Designing a minibinder against a carbohydrate binding module family 25 protein

The target is a carbohydrate binding module family 25 domain-containing protein from Bacillota.

Target sequence: MFVIKGKQILDDRVDVCPSPAFKGRDVLIRYKGLLAKSGADRVFCHYGYDGWKNINTVEMRREPDGSFVASVPVNGQSEINFCFKDSANNWDNNSGWNWATDIRH

Starting minibinder sequence: MSKEEIIEEIKELIEIVKEKVEEDAWPISNYYLKKILEGTKSKKVKKAVLEIIKKLMNQISKEEIIELLKELLKIVESQ

The predicted pose of the binder on its target:
Amino acid sequence: MFVIKGKQILDDRVDVCPSPAFKGRDVLIRYKGLLAKSGADRVFCHYGYDGWKNINTVEMRREPDGSFVASVPVNGQSEINFCFKDSANNWDNNSGWNWATDIRH
Amino acid sequence: MSKEEIIEEIKELIEIVKEKVEEDAWPISNYYLKKILEGTKSKKVKKAVLEIIKKLMNQISKEEIIELLKELLKIVESQ
Repeated sequence: MFVIKGKQILDDRVDVCPSPAFKGRDVLIRYKGLLAKSGADRVFCHYGYDGWKNINTVEMRREPDGSFVASVPVNGQSEINFCFKDSANNWDNNSGWNWATDIRH
Repeated sequence: MSKEEIIEEIKELIEIVKEKVEEDAWPISNYYLKKILEGTKSKKVKKAVLEIIKKLMNQISKEEIIELLKELLKIVESQ
């Protein structure tokens, strides 16, 4: 397995692997921000590509450390855009700016 | 970005916001507005865009987003 060091979101709430993303490899998004710290039972990743195209929402898997993880396919050309919500429609959208990770070829 | 390109981006965004559910309209609007913010030379347009981005952080209704975008369009057209 190759680990390629690249750009990542500079944020202690979100990890992305691999960074940058590549077609043919799902991206693992890990979240441990406000919703997780507040004890949410279910967290969802709301994501799109290349400026929020082809939006999808996927339920994340809770990890033993209290973080949440989703595997997201790389179906865009330049970036994956994303944010998070819980089952009560509370959103963590990085104060409105959301998150993004680059896609490389 | 030219004035005409900014006008077209705003008009396109208004139509997208009308079509999308609010949960999608919020991030799409943010994305378009960031492009305009970085692309405009007008201080008035920059200020207006920043104010809309601030309001989007409060997850406002589609109707309010459309009103704000129409006001922004008037500002751009006057520059």

All structures and binding effects here are computed rather than measured, and come from predicting each complex and scoring its interface.

1. The p.Lys34Glu mutant scores far below the starting design, which serves as the template until a mutant outscores it. In binder helix 2, Lys34 lies against target Trp97 and hydrogen-bonds to its backbone. With glutamate, the binder cannot be placed reliably, which suggests that a negative charge is poorly tolerated here.

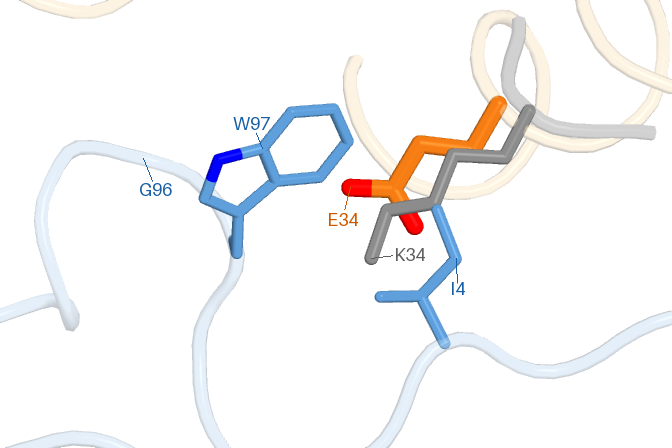
Binder p.Lys34Glu near target Gly96 and Trp97, with the old side chain in gray, the new one in orange and target residues in blue. Dashes in these pictures mark polar contacts in a single prediction; the text counts only contacts that most of the models share.

2. With p.Ile28Leu, also in helix 2, predicted affinity falls sharply. The template's Ile28 nestles against target Trp52 and Ile55, whereas the mutant has no dependable docking geometry. Leucine is similarly hydrophobic but branches farther from the backbone, so side-chain shape probably matters.

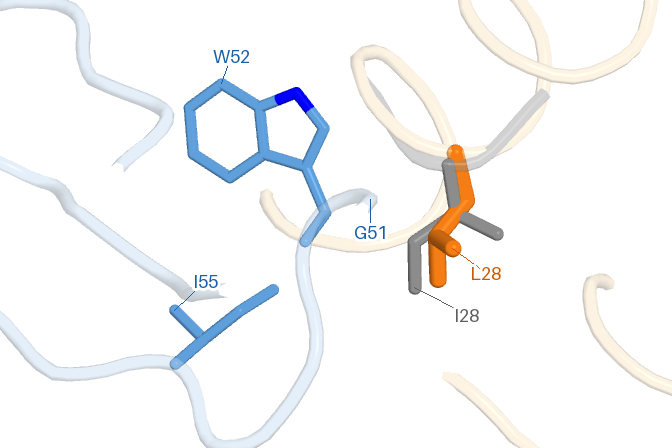
Binder p.Ile28Leu beside target Gly51, Trp52 and Ile55.

3. Predicted binding is weaker for p.Glu23Met in helix 2. Binder Glu23 forms a salt bridge with target Lys85 and rests against target Trp91. The mutant's placement is uncertain, but methionine cannot supply the charge pairing, a likely reason for the decline.

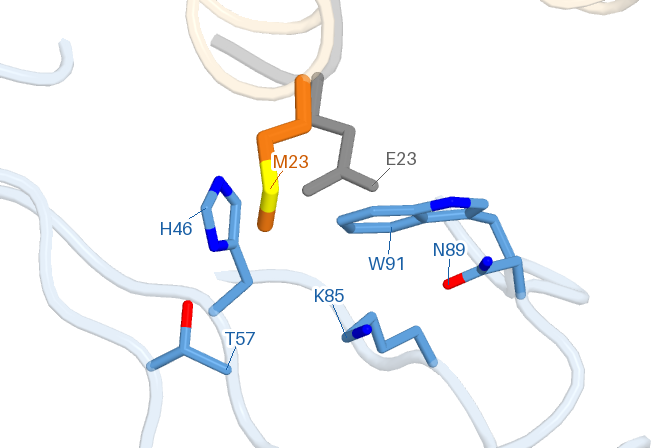
Binder p.Glu23Met with target His46, Lys85 and Trp91.

4. The loop substitution p.Gln59Ile scores below the template. Binder Gln59 only grazes target Trp91, yet isoleucine leaves the complex poorly defined. So marginal a contact does not explain the result.

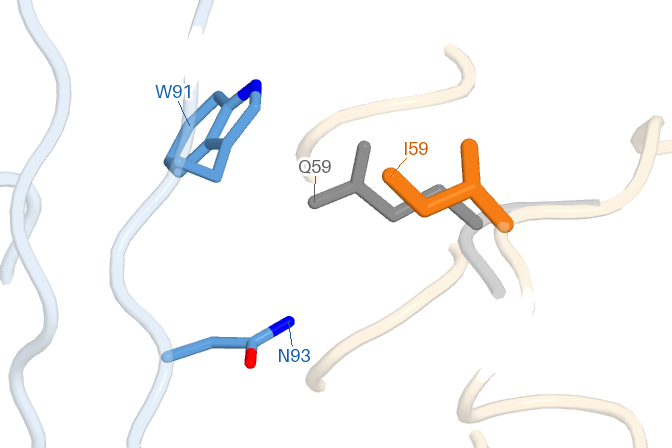
Binder p.Gln59Ile near target Trp91 and Asn93.

5. In helix 2, p.Tyr31Lys makes predicted binding much weaker. Binder Tyr31 covers target Gly51 and Trp52 and hydrogen-bonds to target Glu79. Lysine could in principle pair with that glutamate, but no trustworthy arrangement emerges. A flexible cation appears to be a poor replacement for a flat ring tipped with a hydroxyl.

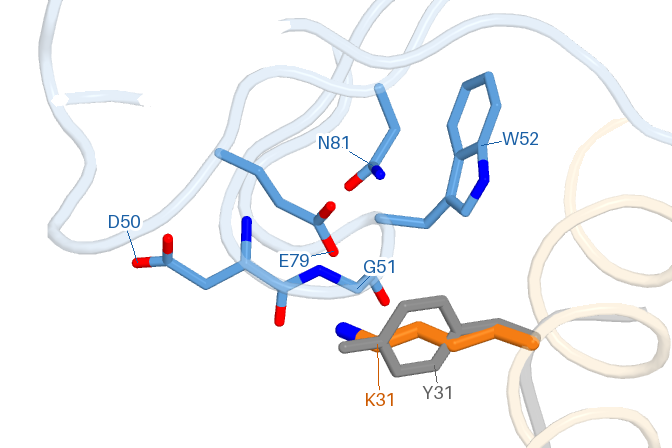
Binder p.Tyr31Lys, overlaid on the template's pose, with target Gly51, Trp52 and Glu79.

6. Predicted affinity falls steeply with p.Pro27Tyr in helix 2. The compact ring of binder Pro27 sits against target Trp52, and the tyrosine mutant finds no convincing fit. There may be too little room for an aromatic side chain.

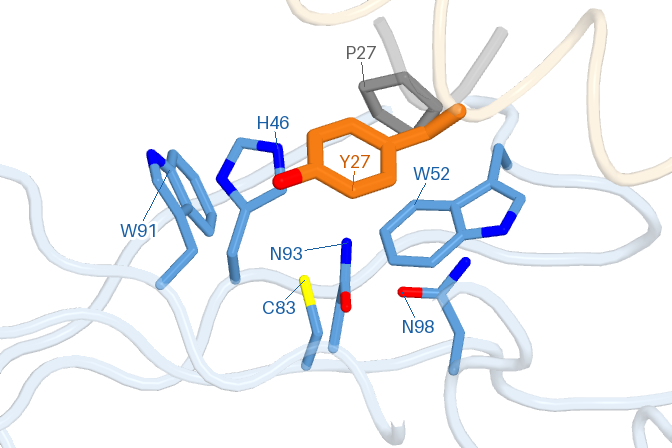
Binder p.Pro27Tyr among target Trp52, Trp91, Asn93 and Asn98.

7. The helix 2 mutant p.Asn30Ile scores about level with the template and is not carried forward. Binder Asn30 hydrogen-bonds to the backbone of target Gly96, while isoleucine simply packs there. Binder Met57 also gains contact with Gly96, but binder Trp26 loses its packing against target Trp91. These gains and losses may roughly cancel.

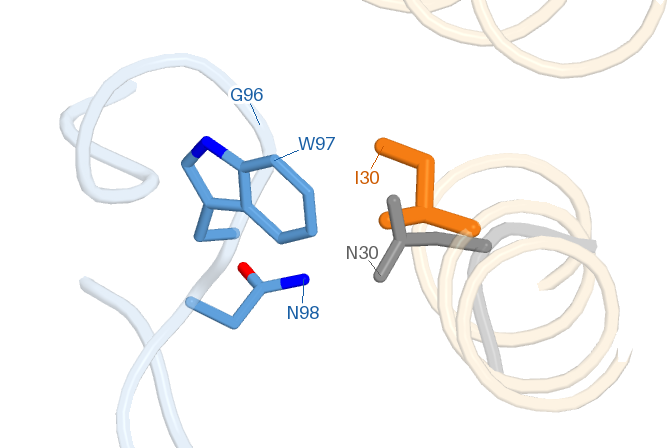
Binder p.Asn30Ile beside target Gly96, Trp97 and Asn98.

8. For p.Trp26Tyr in helix 2, predicted binding is far weaker. Binder Trp26 leans on target Trp91, and with tyrosine the binding mode becomes unclear. Aromatic character alone seems insufficient, perhaps because tyrosine offers less surface than the indole of tryptophan.

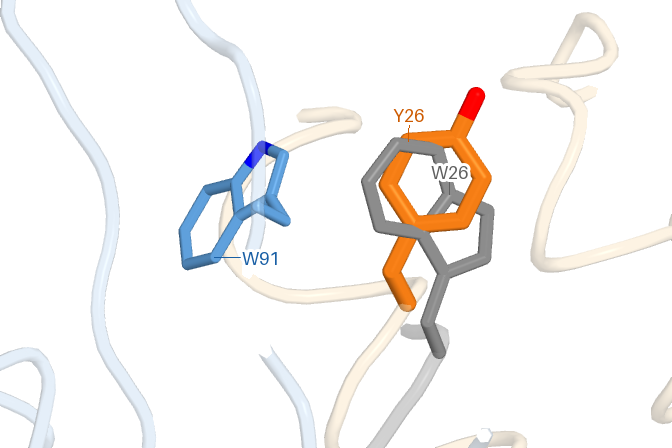
Binder p.Trp26Tyr next to target Trp91.

9. The p.Asp24Ser mutant scores far below the template. From helix 2, binder Asp24 hydrogen-bonds to target His46 and touches target Ile55. Serine gives no reliable complex. Although it can form hydrogen bonds, it is shorter and uncharged, so reach or charge may be what is missing.

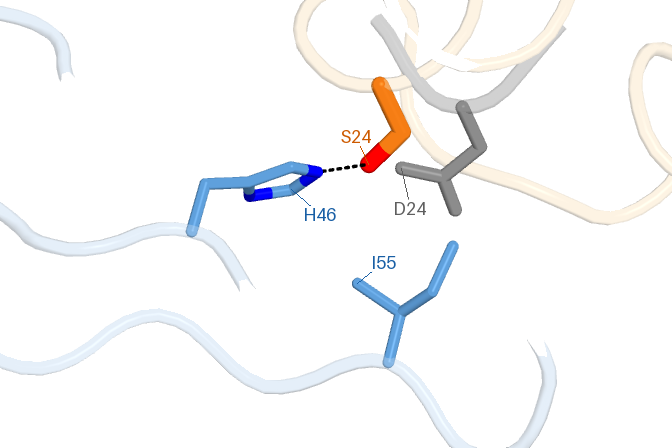
Binder p.Asp24Ser with target His46 and Ile55.

10. At the same position, p.Asp24Leu brings a large fall in predicted affinity. Leucine might suit the hydrophobic target Ile55, but its side chain cannot hydrogen-bond to target His46, and the binder's orientation is unresolved. Together with the serine mutant, this points to a preference for the carboxylate.

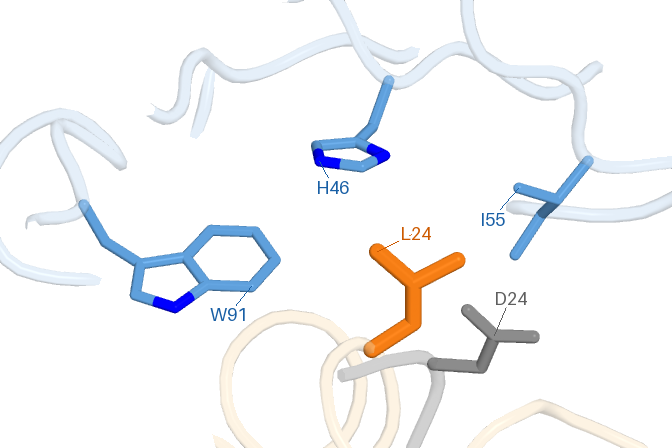
Binder p.Asp24Leu near target His46, Ile55 and Trp91.

11. With p.Glu23Trp, predicted binding is much weaker. Tryptophan removes the charge that pairs with target Lys85, and no credible pose shows it stacking on target Trp91 in exchange. Methionine also lacks the charge but costs less, so rigid bulk probably adds a penalty of its own.

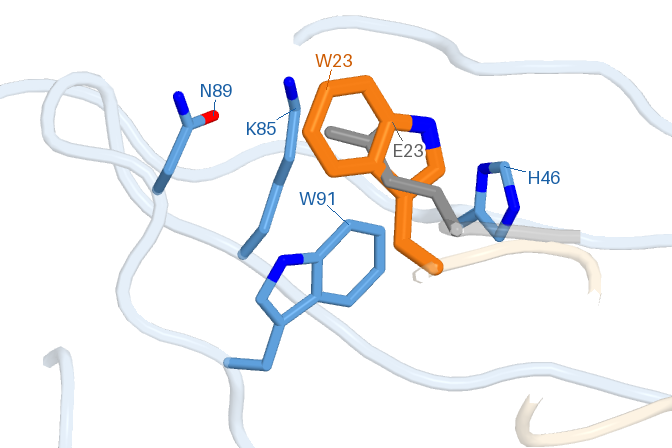
Binder p.Glu23Trp among target His46, Lys85, Asn89 and Trp91.

12. The substitution p.Pro27Trp scores far below the template. The largest side chain replaces the small ring that meets target Trp52, and the prediction no longer settles on a bound position. As with tyrosine, crowding is a plausible cause.

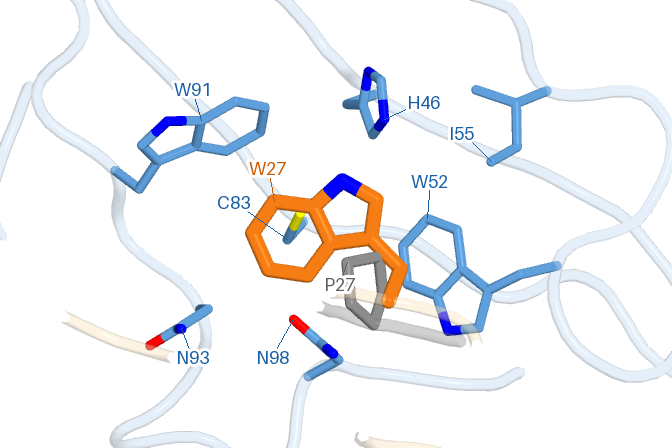
Binder p.Pro27Trp with target His46, Trp52, Trp91 and Asn98.

13. Predicted affinity falls heavily for p.Tyr31Gln. Glutamine could donate a hydrogen bond to target Glu79, but it lacks the ring that lies over target Gly51 and Trp52, and the modelled complex is doubtful. Polarity alone apparently cannot do the work of tyrosine.

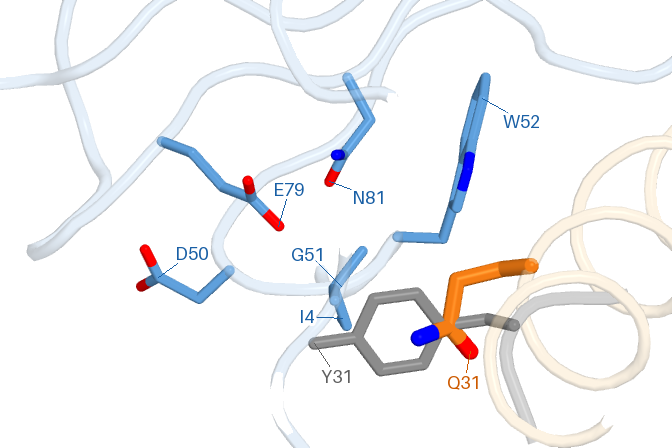
Binder p.Tyr31Gln beside target Gly51, Trp52 and Glu79.

14. The p.Pro27Asn mutant shows weaker predicted binding than the template. Asparagine keeps the contact with target Trp52 and adds hydrogen bonds to target Asn93 and Asn98. However, binder Glu23 loses its salt bridge to target Lys85, and binder Trp26 no longer rests on target Trp91. The local gains seem to be outweighed by losses nearby on the helix.

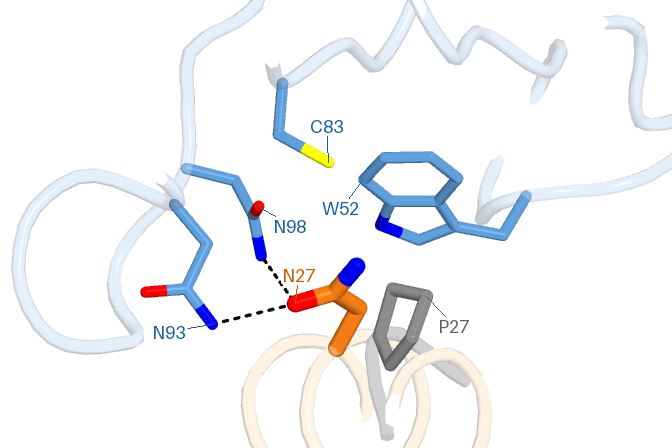
Binder p.Pro27Asn among target Trp52, Asn93 and Asn98.

15. With p.Lys34Gly, predicted affinity falls. Lysine's packing and hydrogen bond with target Trp97 disappear, and glycine makes no lasting contact in their place. That loss is the simplest explanation, though the low helix propensity of glycine may contribute.

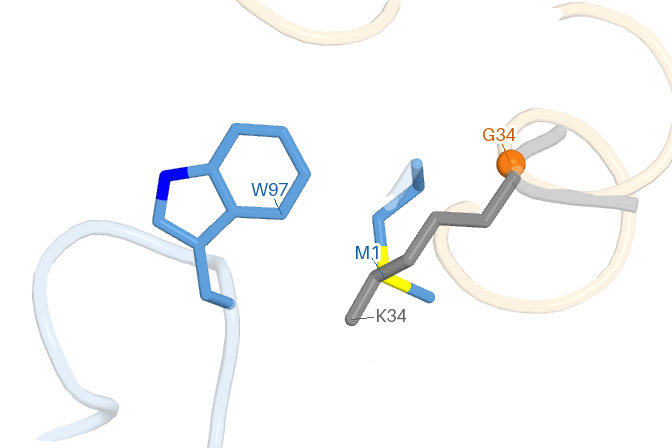
Binder p.Lys34Gly near target Met1 and Trp97.

16. The p.Tyr31Arg mutant scores far below the template. Arginine has a planar, charged tip that could stack on target Trp52 or pair with target Glu79, yet the binder is not docked with any certainty. Alongside lysine and glutamine, this suggests that the patch favors the tyrosine ring over long polar chains.

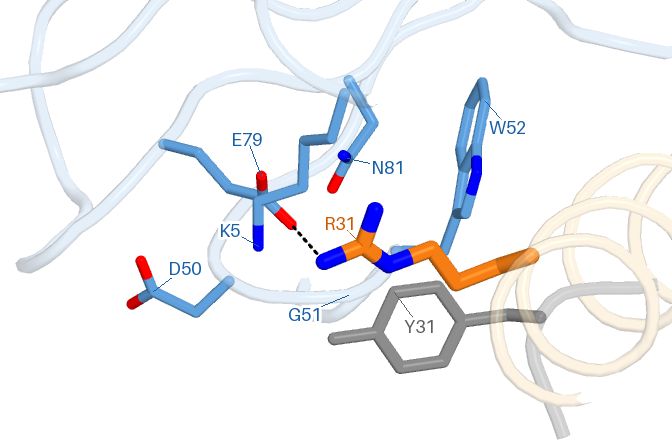
Binder p.Tyr31Arg with target Asp50, Gly51, Trp52 and Glu79.

17. With p.Lys34Gln, predicted affinity rises, and this mutant becomes the template. Glutamine still lies against target Trp97, although the hydrogen bond to that residue's backbone is not seen in this model. The contacts alone do not explain the gain. Given the glutamate and glycine results, a neutral side chain long enough to reach the indole may suit the site.

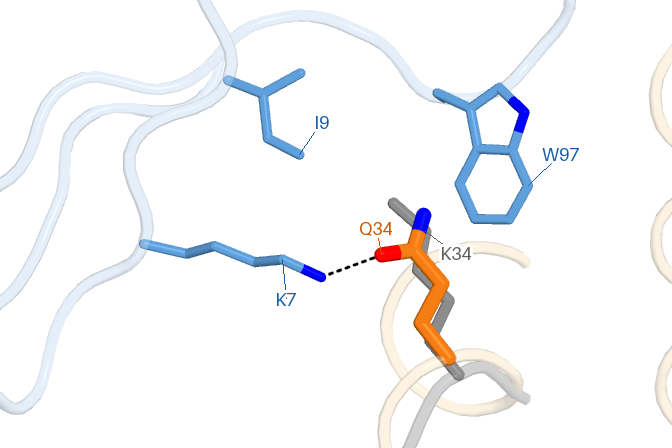
Binder p.Lys34Gln beside target Lys7, Ile9 and Trp97.

18. The substitution p.Asn30Ser, made on the Gln34 template, gives much stronger predicted binding and is carried forward. Serine preserves the hydrogen bond to the backbone of target Gly96. In binder helix 3, Ile53 now meets that glycine, and the backbone of Leu56 hydrogen-bonds to target Asn93. A shorter polar side chain may let this target loop settle closer to the binder than asparagine or isoleucine allows.

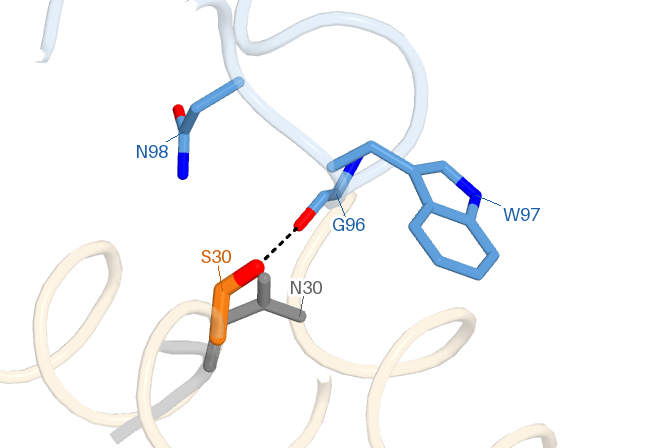
Binder p.Asn30Ser near target Gly96, Trp97 and Asn98.

19. Repeated on the template carrying Ser30 and Gln34, p.Pro27Asn scores below it. Binder Asn27 contacts target Trp52, hydrogen-bonds to it through the binder backbone, and also bonds to target Asn98. Meanwhile binder Glu23 loses its backbone hydrogen bond to target His46 and its salt bridge to target Lys85, and binder Tyr31 loses its packing against Trp52. Again, new hydrogen bonds appear to come at the expense of the wider fit.

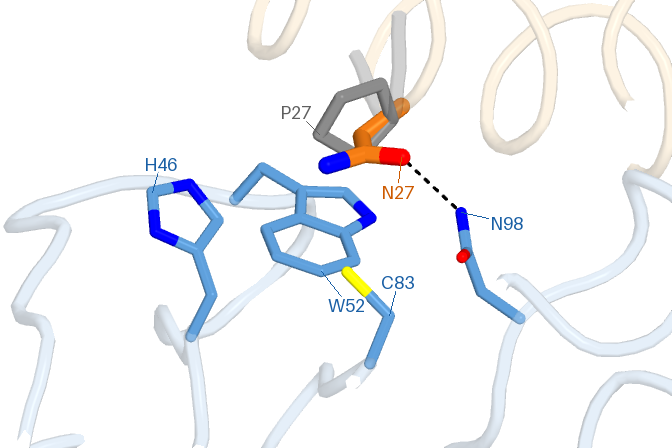
Binder p.Pro27Asn with target His46, Trp52 and Asn98.

The best design overall combines p.Asn30Ser and p.Lys34Gln. It scores far above the starting design, and its interface is predicted with confidence.

Final sequence: MSKEEIIEEIKELIEIVKEKVEEDAWPISSYYLQKILEGTKSKKVKKAVLEIIKKLMNQISKEEIIELLKELLKIVESQ

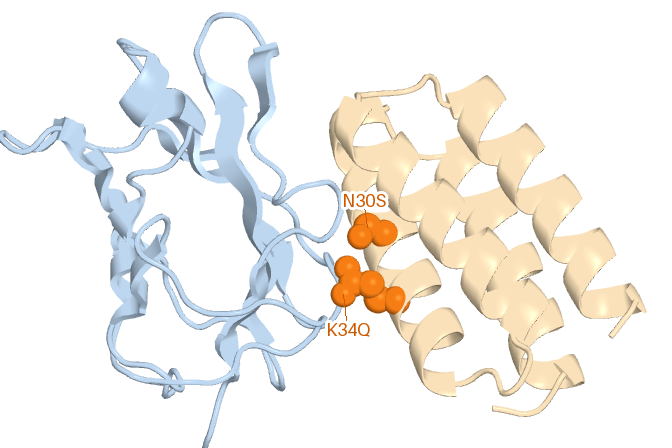
The whole final complex, with the target in pale blue, the binder in pale orange and the side chains introduced by p.Asn30Ser and p.Lys34Gln as orange spheres.

The predictions favor a binder whose helix 2 fits closely against target Trp52, Trp91 and Trp97, with polar contacts alongside. At one end, they favor acidic residues: binder Glu23 for target Lys85, and binder Asp24 for target His46. In the middle, shape seems decisive. The binder does best with the broad Trp26 against target Trp91, and with the compact Pro27 and β-branched Ile28 against target Trp52. Binder Tyr31 supplies both a ring for target Gly51 and Trp52 and a hydrogen bond to target Glu79.

The gains in predicted affinity come at the target loop holding Gly96 and Trp97. There, the favored binder residues are a small, polar serine at position 30 and a neutral glutamine at position 34, which in the final model both lies against Trp97 and hydrogen-bonds to its backbone. Binder Leu37, Leu50, Ile53 and Met57 add hydrophobic cover over target Ser95 to Trp97. Nearby, the backbone of binder Leu56 bonds to target Asn93, and binder Gln59 rests on target Trp91.

On the binder, the predictions disfavor removing the acids at 23 and 24, placing aromatics or asparagine at 27, replacing the ring at 31 with a flexible polar chain, and using glutamate or glycine at 34 or isoleucine at 59. Even the conservative changes to tyrosine at 26 and leucine at 28 are costly, and extra hydrogen bonds seem to help only when the surrounding fit survives.